The surface this nanobody covers on its target, an IS5 family transposase from Enterobacteriaceae, is a patch of largely hydrophobic strands bordered by loops that carry charged and polar groups. Every structure and binding outcome described here is computed rather than measured.

Target sequence: KSVNVSFKTSTRGEIAHLVIDSTGLKVFGEGERKVRKHGKERRRIWRKLHLAVDSNTHEVVCADLSLNNVTDSEAFPGLIRQTHRKIRAAAADGACDTRLCHDELRRKKISALIPPRKGAGYWPGEYADRNRAVANQRL

Starting nanobody: QLQLVESGGGLVQAGGSMRLSCAASGSVANFLMGWHRQAPGKQRELVAAIVLNILMFDDSVKGRFTISRDNTKNTVYLQMNSLKVEDTAVYYCARYGLGSGGYLYWGQGTQVTVSS

Predicted structure:
């Protein structure tokens, strides 16, 4: 399970644009070492660092340190919730083009700036803005 | 532009301790800050990083090095204990920007030499 960490920043008030960013940093802990199989190392257990960043100030407002089997889209809603500030719009890459991420943003009335994945289809239900982005991508 | 200036390096015997400082011309609070090192003929590698209350360390230094910051002085510290000859390198302070291909600010580096 991911461990979300939320901190008070020196800035307050509404965040116009929050960016969810994977840092590419891998963090290895004591019990998260490589597992050997058939005399060879196959997989490493590590943690990924995701940041919620105010794109205007470039300040980190929330961070998530999660196990490597937690996807970017699975970490996303927790970062939004733990930010504890009003957010106008949130951006992330196409890995977060999931119902989970869009549902969280809609519930909090945050505009989604997430590009649809290549080959994305339409979703039935309350995804009009996301489906419009899919239609625009096909043009 | 943000400037980072490292200090505190020098010569130290194995088993000794040394503290590096990174003075920034702007805020270090609420940013991902890191220490990297580059030994002769080797690639620059991450040693330690700090963001919010999260501390991160390379396995080779875990338990021996500590990273901290003083936001009122815009300074990040690397406390290095139980130094080994393998820790010999130029140490660089960095402030990370958005994304893996994003903006990075680097200092000029400070030499740490650990003698046996």
């Amino acid at each position: 399970k991911s461990v979300n960490v939320s901190f008070k920043t020196s800035t307050r008030g509404e965040i116009a644009h929050l960016v969810i960013d994977s840092t590419g940093l891998k963090v290895f802990g004591e019990g998260e070492r490589k597992v050997r199989k058939h005399g060879k190392e196959r997989r490493r257990i590590w943690r990924k660092l995701h940041l919620a960043v105010d794109s205007n100030t470039h300040e980190v407002v929330c961070a998530d340190l999660s196990l490597n089997n937690v996807t970017d889209s699975e970490a996303f809603p927790g970062l939004i919730r733990q930010t504890h500030r009003k957010i106008r719009a949130a951006a992330a890459d196409g890995a977060c083009d999931t119902r989970l991420c869009h549902d969280e943003l809609r519930r909090k009335k945050i505009s989604a700036l997430i590009p649809p994945r290549k080959g994305a289809g339409y979703w039935p239900g309350e995804y009009a803005d996301r489906n419009r982005a899919v239609a625009n991508q096909r043009l | 532009q943000l400037q980072l200036v490292e200090s505190g390096g020098g010569l130290v015997q194995a088993g000794g301790s040394m503290r590096l400082s990174c003075a920034a011309s702007g805020s270090v609070a609420n940013f991902l800050m890191g220490w990297h090192r580059q030994a002769p003929g080797k690639q620059r590698e991450l040693v330690a990083a700090i963001v919010l209350n999260i501390l991160m360390f390379d396995d080779s230094v875990k338990g021996r090095f500590t990273i901290s910051r003083d936001n009122t002085k815009n300074t990040v510290y690397l406390q290095m204990n139980s130094l080994k000859v393998e820790d010999t390198a130029v140490y660089y302070c960095a402030r990370y920007g958005l994304g893996s291909g994003g903006y990075l600010y680097w200092g000029q580096g400070t030499q740490v030499t650990v003698s046996s």

Residues are numbered sequentially along each chain, without an antibody numbering scheme. Each round ranks a variant against the parent, the best design up to that point. All changes are in the binder, whose three binding loops are CDR1, CDR2 and CDR3.

Round 1. What does Ser100→Arg/Leu104→Ala do in CDR3?

Prediction: The variant is expected to be a weaker binder. In the parent, Ser100 only grazes target Ser22 and Leu104 has no lasting contact, yet the variant cannot be placed reliably on the target. Those sparse contacts do not explain the loss.

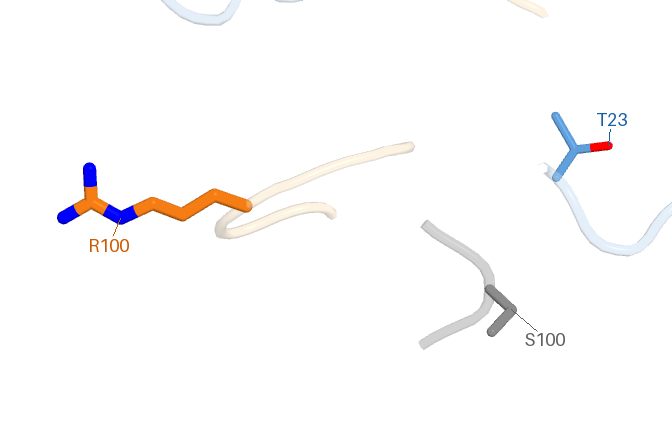
Ser100→Arg near target Thr23, overlaid on the parent's pose, with the old side chain gray, the new one orange and the target blue. Only one of the repeated predictions is pictured each time, with dashes for its possible hydrogen bonds; the text follows the consensus of the predictions, so the two can differ.

Round 2. How does Asn30→Glu/Phe31→Tyr/Leu52→Phe, spanning CDR1 and CDR2, fare?

Prediction: Predicted affinity falls. The parent's Asn30 lies against target Thr9 and Glu59 and forms a backbone-to-backbone hydrogen bond with Val60. Binder Phe31 rests on target His58 and Glu59, and binder Leu52 on target Phe7 and Cys62. The variant has no dependable pose. Repulsion between the new glutamate and target Glu59 may contribute, as may either larger side chain at the other two positions.

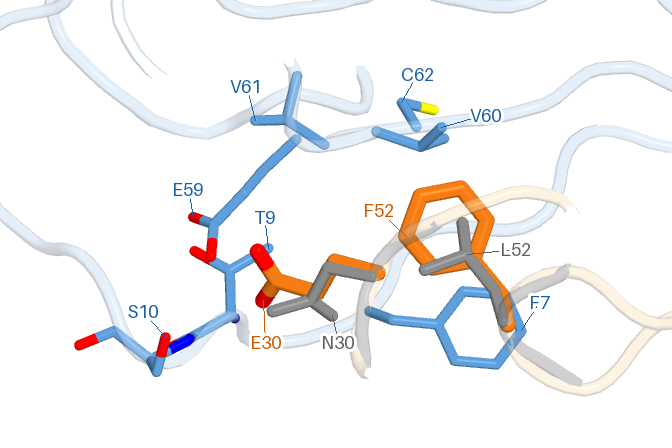
Leu52→Phe and Asn30→Glu overlaid on the parent's pose, near target Phe7, Thr9, Glu59 and Cys62.

Round 3. What about Asn30→Glu/Met56→Ile/Leu98→Val, with a change in each loop?

Prediction: By the model, this variant is less likely to bind. In the parent, Met56 touches target Val27 and Leu49, while Leu98 meets target Val53. The variant's placement is uncertain. Glutamate at binder position 30 is again a suspect, but the changes cannot be separated here.

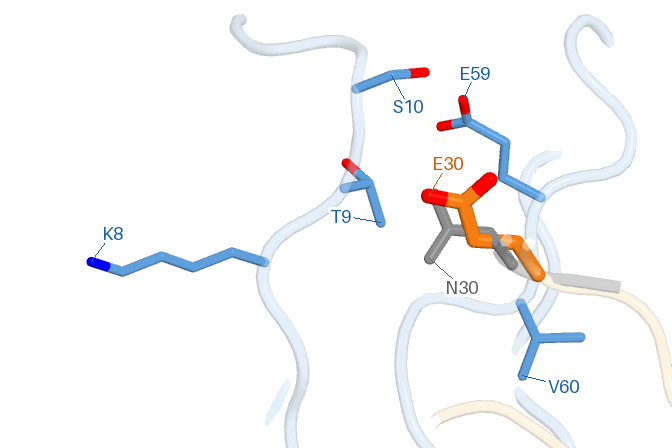
Asn30→Glu beside target Lys8, Thr9, Glu59 and Val60.

Round 4. How does Asn53→Val/Met56→Tyr in CDR2 compare with the parent?

Prediction: Predicted affinity decreases sharply. The parent's Asn53 leans on target Phe7, and no clear binding position emerges for the variant. A rigid tyrosine ring may fit poorly where flexible methionine lies against target Val27 and Leu49, though the valine could also matter.

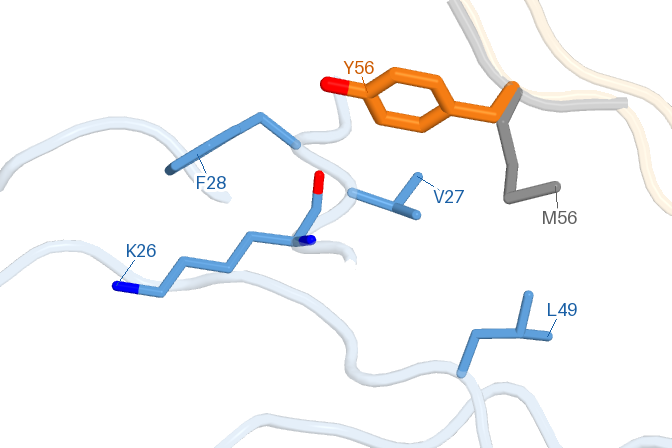
Met56→Tyr superimposed on the parent's pose, with target Val27, Phe28 and Leu49.

Round 5. What follows from Gly97→Tyr in CDR3?

Prediction: This change is expected to reduce affinity. Gly97 makes no consistent target contact, and the model cannot place the tyrosine variant with confidence. Glycine allows backbone shapes that other residues resist, so the loop may need its flexibility or its small size.

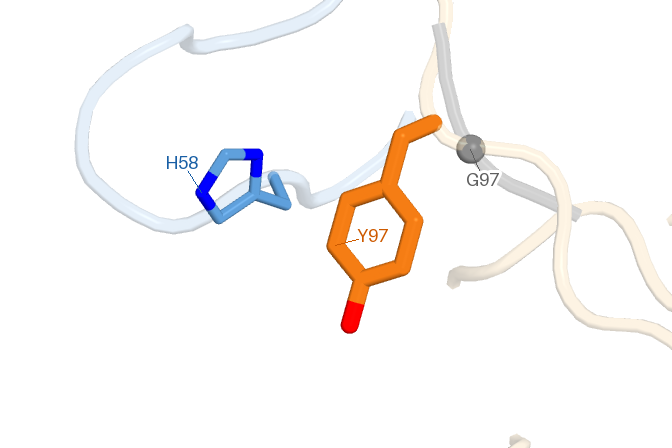
Gly97→Tyr near target His58.

Round 6. Where does Leu32→Ile/Asn53→Asp/Gly99→Asp, across all three loops, rank?

Prediction: A weaker binder is expected. The parent's Leu32 sits against target Leu25 and Leu49, and its Gly99 backbone hydrogen-bonds to target Asp21. No reliable pose remains. An aspartate at binder position 99 could repel target Asp21, and isoleucine's branching could disturb the hydrophobic fit, but neither is tested alone.

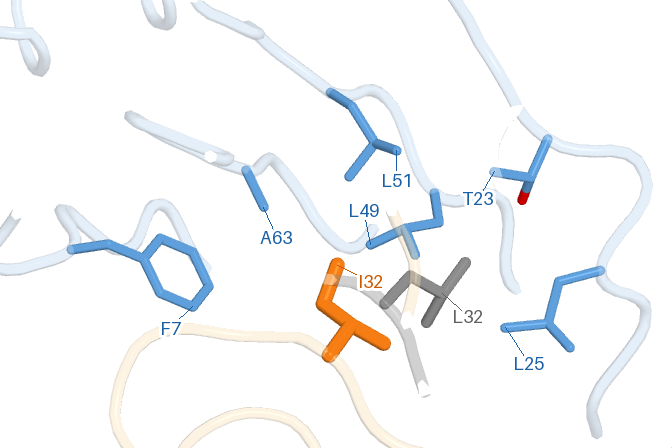
Leu32→Ile among target Leu25, Leu49 and Leu51.

Round 7. What is the effect of Asn53→Leu alone in CDR2?

Prediction: Predicted affinity is about the same, and the parent stays. Leu53 gives up asparagine's contact with target Phe7. Elsewhere, binder Ile54 loses target Val5, while binder Tyr96 gains a hydrogen bond to target Asp21. Either these shifts offset each other or the lost contacts are worth little.

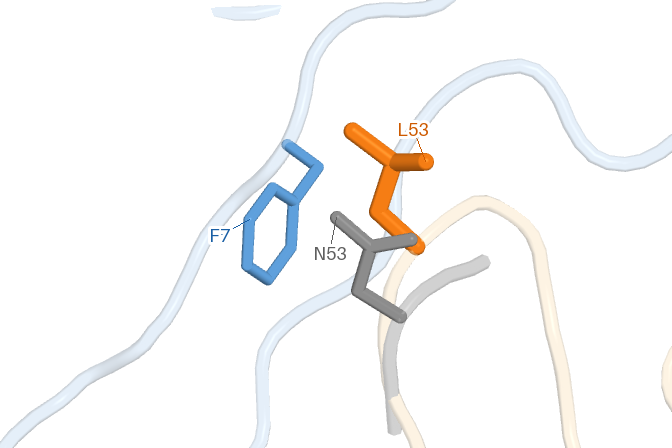
Asn53→Leu with target Phe7.

Round 8. How does the binder respond to Leu32→Ser/Asn53→Arg in CDR1 and CDR2?

Prediction: It is far less likely to bind, by the model. No trustworthy pose is found. Small, polar serine probably cannot replace leucine against target Leu25 and Leu49, although the long, charged arginine introduced near target Phe7 may share the blame.

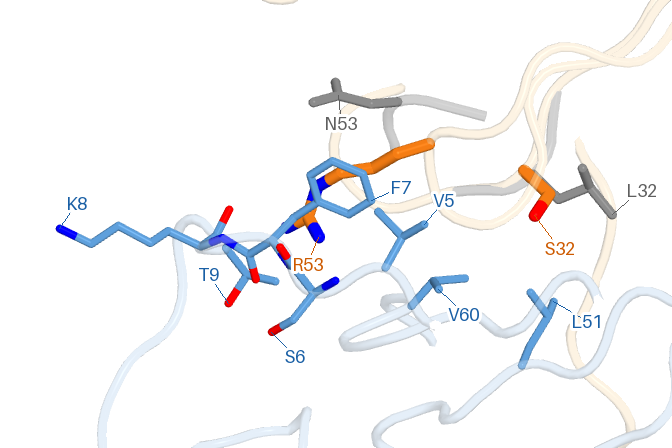
Leu32→Ser/Asn53→Arg laid over the parent's pose, near target Phe7, Leu51 and Val60.

Round 9. What happens with Phe31→Asn/Met56→Tyr in the same two loops?

Prediction: Predicted affinity falls steeply. The variant lacks the ring that covers target His58 and Glu59, and its position on the target is unresolved. Tyrosine at binder position 56 accompanies a large loss here and in round 4, which suggests a poor fit without isolating it.

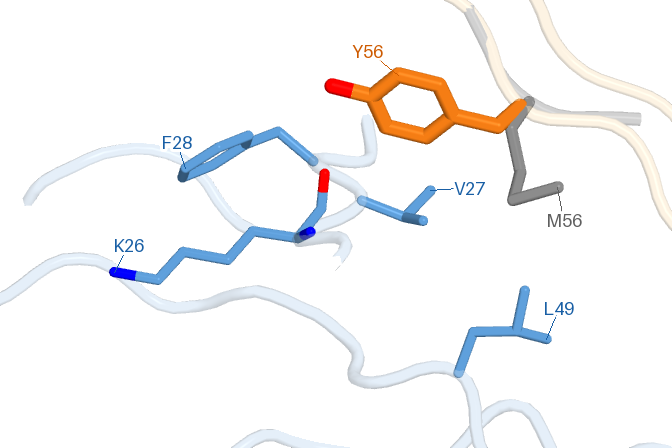
Met56→Tyr overlaid on the parent's pose, beside target Lys26, Val27, Phe28 and Leu49.

Round 10. How does Phe57→Trp/Gly99→Leu in CDR2 and CDR3 fare?

Prediction: Predicted affinity rises, and this variant becomes the parent. Where Phe57 has no stable contact, Trp57 lies against target Phe28 and Gly29 and makes a backbone-to-backbone hydrogen bond with Phe28. Binder Leu99 trades glycine's hydrogen bond for packing against target Val19 and Asp21, while binder Leu32 loses target Leu25. The added contact plausibly outweighs the losses, though neither change can take the credit alone.

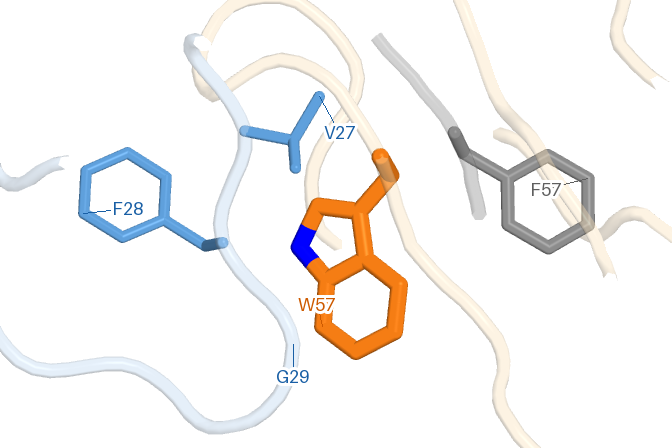
Phe57→Trp alongside target Val27, Phe28 and Gly29.

Round 11. What does Phe31→Tyr do by itself in CDR1?

Prediction: The change is expected to reduce affinity greatly. Phenylalanine rests on target His58 and Glu59, whereas the tyrosine variant has no convincing pose. The only difference is a hydroxyl, so the site may lack the room or a hydrogen-bond partner for it. This change may also have contributed in round 2.

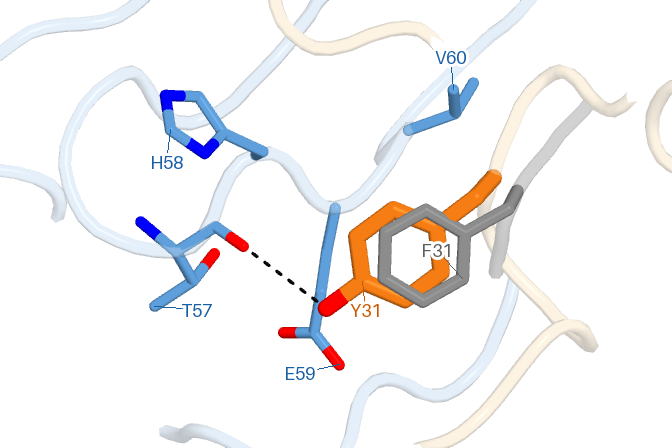
Phe31→Tyr near target Thr57, His58, Glu59 and Val60.

Round 12. What comes of Asp58→Trp/Gly102→Arg/Tyr103→Phe in CDR2 and CDR3?

Prediction: The variant is expected to be a stronger binder, and all three changes are carried forward. Binder Asp58 only brushes target Val27, but tryptophan packs against that valine and hydrogen-bonds to the backbone of target Lys26. An indole offers both a broad nonpolar face and a hydrogen-bond donor. Binder positions 102 and 103 have no persistent contact before or after, so Trp58 is the likeliest contributor, though it is not isolated.

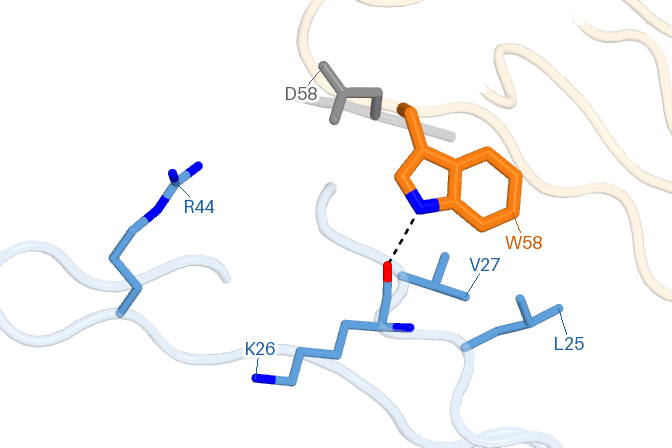
Asp58→Trp with target Leu25, Lys26, Val27 and Arg44.

Round 13. And Leu98→Val on its own in CDR3?

Prediction: Predicted affinity increases, making this the new parent. Valine keeps leucine's contact with target Val53, and binder Asn30 gains a further hydrogen bond to the backbone of target Val60. The shorter side chain may let the loops settle more snugly. That suggests the loss in round 3 comes from the other changes there, although that round has a different parent.

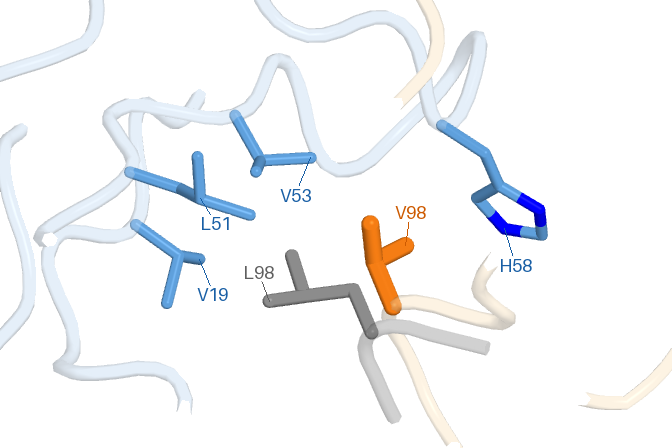
Leu98→Val among target Val19, Leu51, Val53 and His58.

Round 14. How does Tyr96→Thr/Leu99→Ile in CDR3 compare?

Prediction: By the model, binding is much less likely. The parent's Tyr96 covers target Thr23 and Leu51, while its Leu99 by now only skims target His58. Neither replacement keeps a steady contact, and binder Val98 loses target Val53. Threonine may be too short to stand in for the ring, loosening the loop, though isoleucine could play a part.

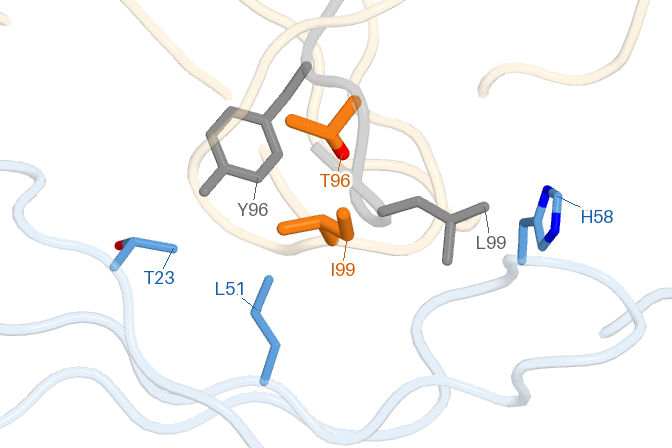
Tyr96→Thr/Leu99→Ile with target Thr23, Leu51 and His58.

Round 15. What is the result of Asn30→Val/Phe31→Lys/Leu52→Tyr in CDR1 and CDR2?

Prediction: A far weaker binder is expected. The nanobody adopts a different pose. Its Val30 just reaches target His58, without asparagine's hydrogen bonds to target Val60, and its Lys31 holds no contact in place of phenylalanine's. Binder residue 52 moves from target Val60 and Cys62 to Leu51, Val53 and Val60. That new packing apparently cannot make up for the loss of CDR1's contacts.

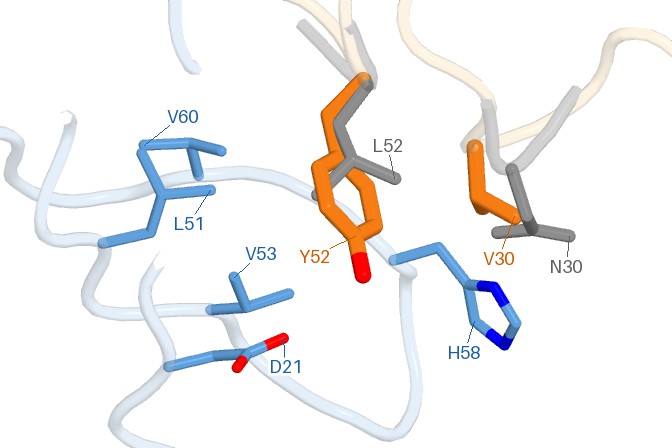
Leu52→Tyr and Asn30→Val, with the parent laid onto the new pose, near target Leu51, Val53, His58 and Val60.

Round 16. Where does Asn30→Trp/Leu52→Ile/Trp58→Ile, also in CDR1 and CDR2, rank?

Prediction: Predicted affinity is essentially unchanged, so the parent is kept. Trp30 retains the backbone-to-backbone bond with target Val60, loses asparagine's extra bond, and spreads over target Thr9, Ser10 and Glu59. Binder Ile52 adds target Phe7 to leucine's contacts. Binder Ile58 gives up target Lys26 and Val27 and merely grazes Phe28, while binder Trp57 recovers contacts with target Phe28 and Gly29 that have lapsed in the parent. Gains and losses seem to cancel.

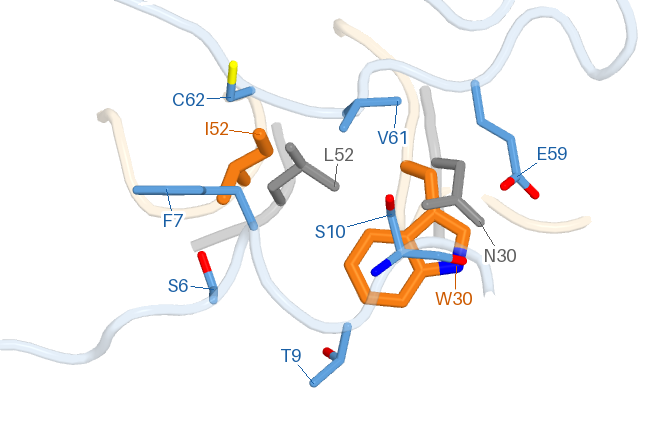
Asn30→Trp and Leu52→Ile beside target Phe7, Thr9, Ser10, Glu59 and Cys62.

Round 17. What does Leu32→Arg do in CDR1?

Prediction: Predicted affinity decreases markedly. Leucine contacts target Leu49, and the arginine variant cannot be positioned reliably. Burying a long, charged side chain on a hydrophobic patch is probably costly. With rounds 6 and 8, this suggests that both leucine's shape and its nonpolar character suit the site.

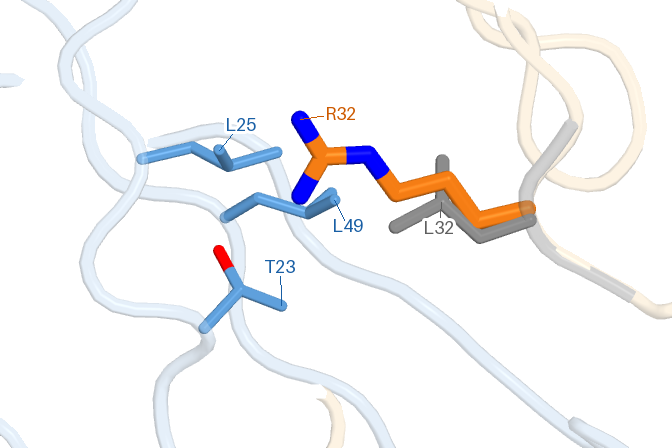
Leu32→Arg superimposed on the parent's pose, with target Thr23, Leu25 and Leu49.

Round 18. How does Tyr96→Leu in CDR3 fare?

Prediction: This change is expected to reduce affinity. Leucine makes only glancing contact with target Thr23 and Leu51, where tyrosine packs, and binder Leu32 loses target Leu49. As with threonine in round 14, a smaller side chain seems unable to match the ring's reach, even when it is hydrophobic.

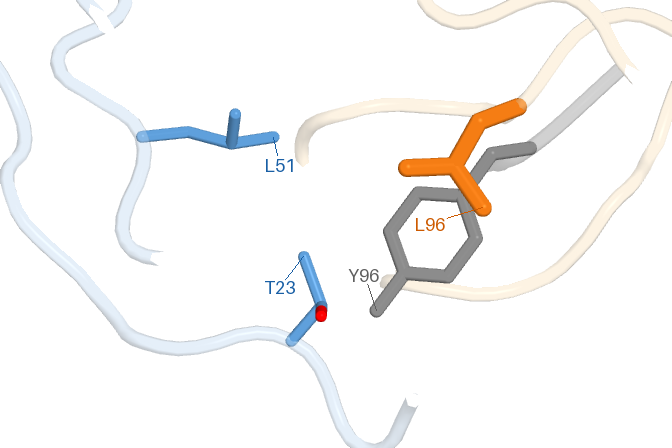
Tyr96→Leu next to target Thr23 and Leu51.

The best design of the series is the variant from round 13, carrying Phe57→Trp/Asp58→Trp/Leu98→Val/Gly99→Leu/Gly102→Arg/Tyr103→Phe. It is expected to be a much stronger binder than the start, and its interface is modelled with confidence.

Its sequence: QLQLVESGGGLVQAGGSMRLSCAASGSVANFLMGWHRQAPGKQRELVAAIVLNILMWWDSVKGRFTISRDNTKNTVYLQMNSLKVEDTAVYYCARYGVLSGRFLYWGQGTQVTVSS

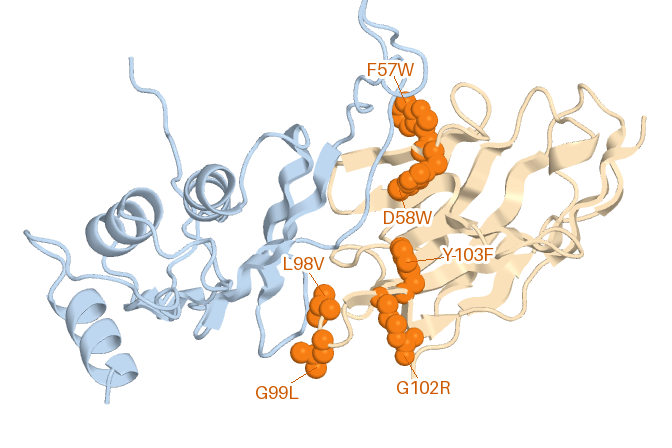
The whole final complex, with the target pale blue, the binder pale orange and the side chains that differ from the start as orange spheres.

The predictions favor a binder that covers the target's strands with well-fitted nonpolar side chains. Binder Leu32, Val51 and Met56 gather around target Leu49, binder Leu52 meets target Val60 and Cys62, and binder Ile54 meets target Ala63. In CDR3, they favor a tyrosine ring at position 96 over target Thr23 and Leu51, glycine at 97, and a compact valine at 98 against target Val53.

At the surrounding target loops, they favor phenylalanine at binder position 31 and a backbone hydrogen bond from position 30 to target Val60, which asparagine and tryptophan both support. Tryptophans at binder positions 57 and 58 suit the target stretch from Lys26 to Gly29, though each arrives with other changes and only Trp58 holds its contacts in the best design. The binder's framework adds Leu46 against target Leu25 and a salt bridge from Asp59 to target Arg33.

The clearest things to avoid in the binder, each tested alone, are tyrosine at 31 or 97, arginine at 32 and leucine at 96. Glutamate at 30, serine at 32, tyrosine at 56 and threonine at 96 also look unfavorable in the predictions, but that evidence comes only from combined changes.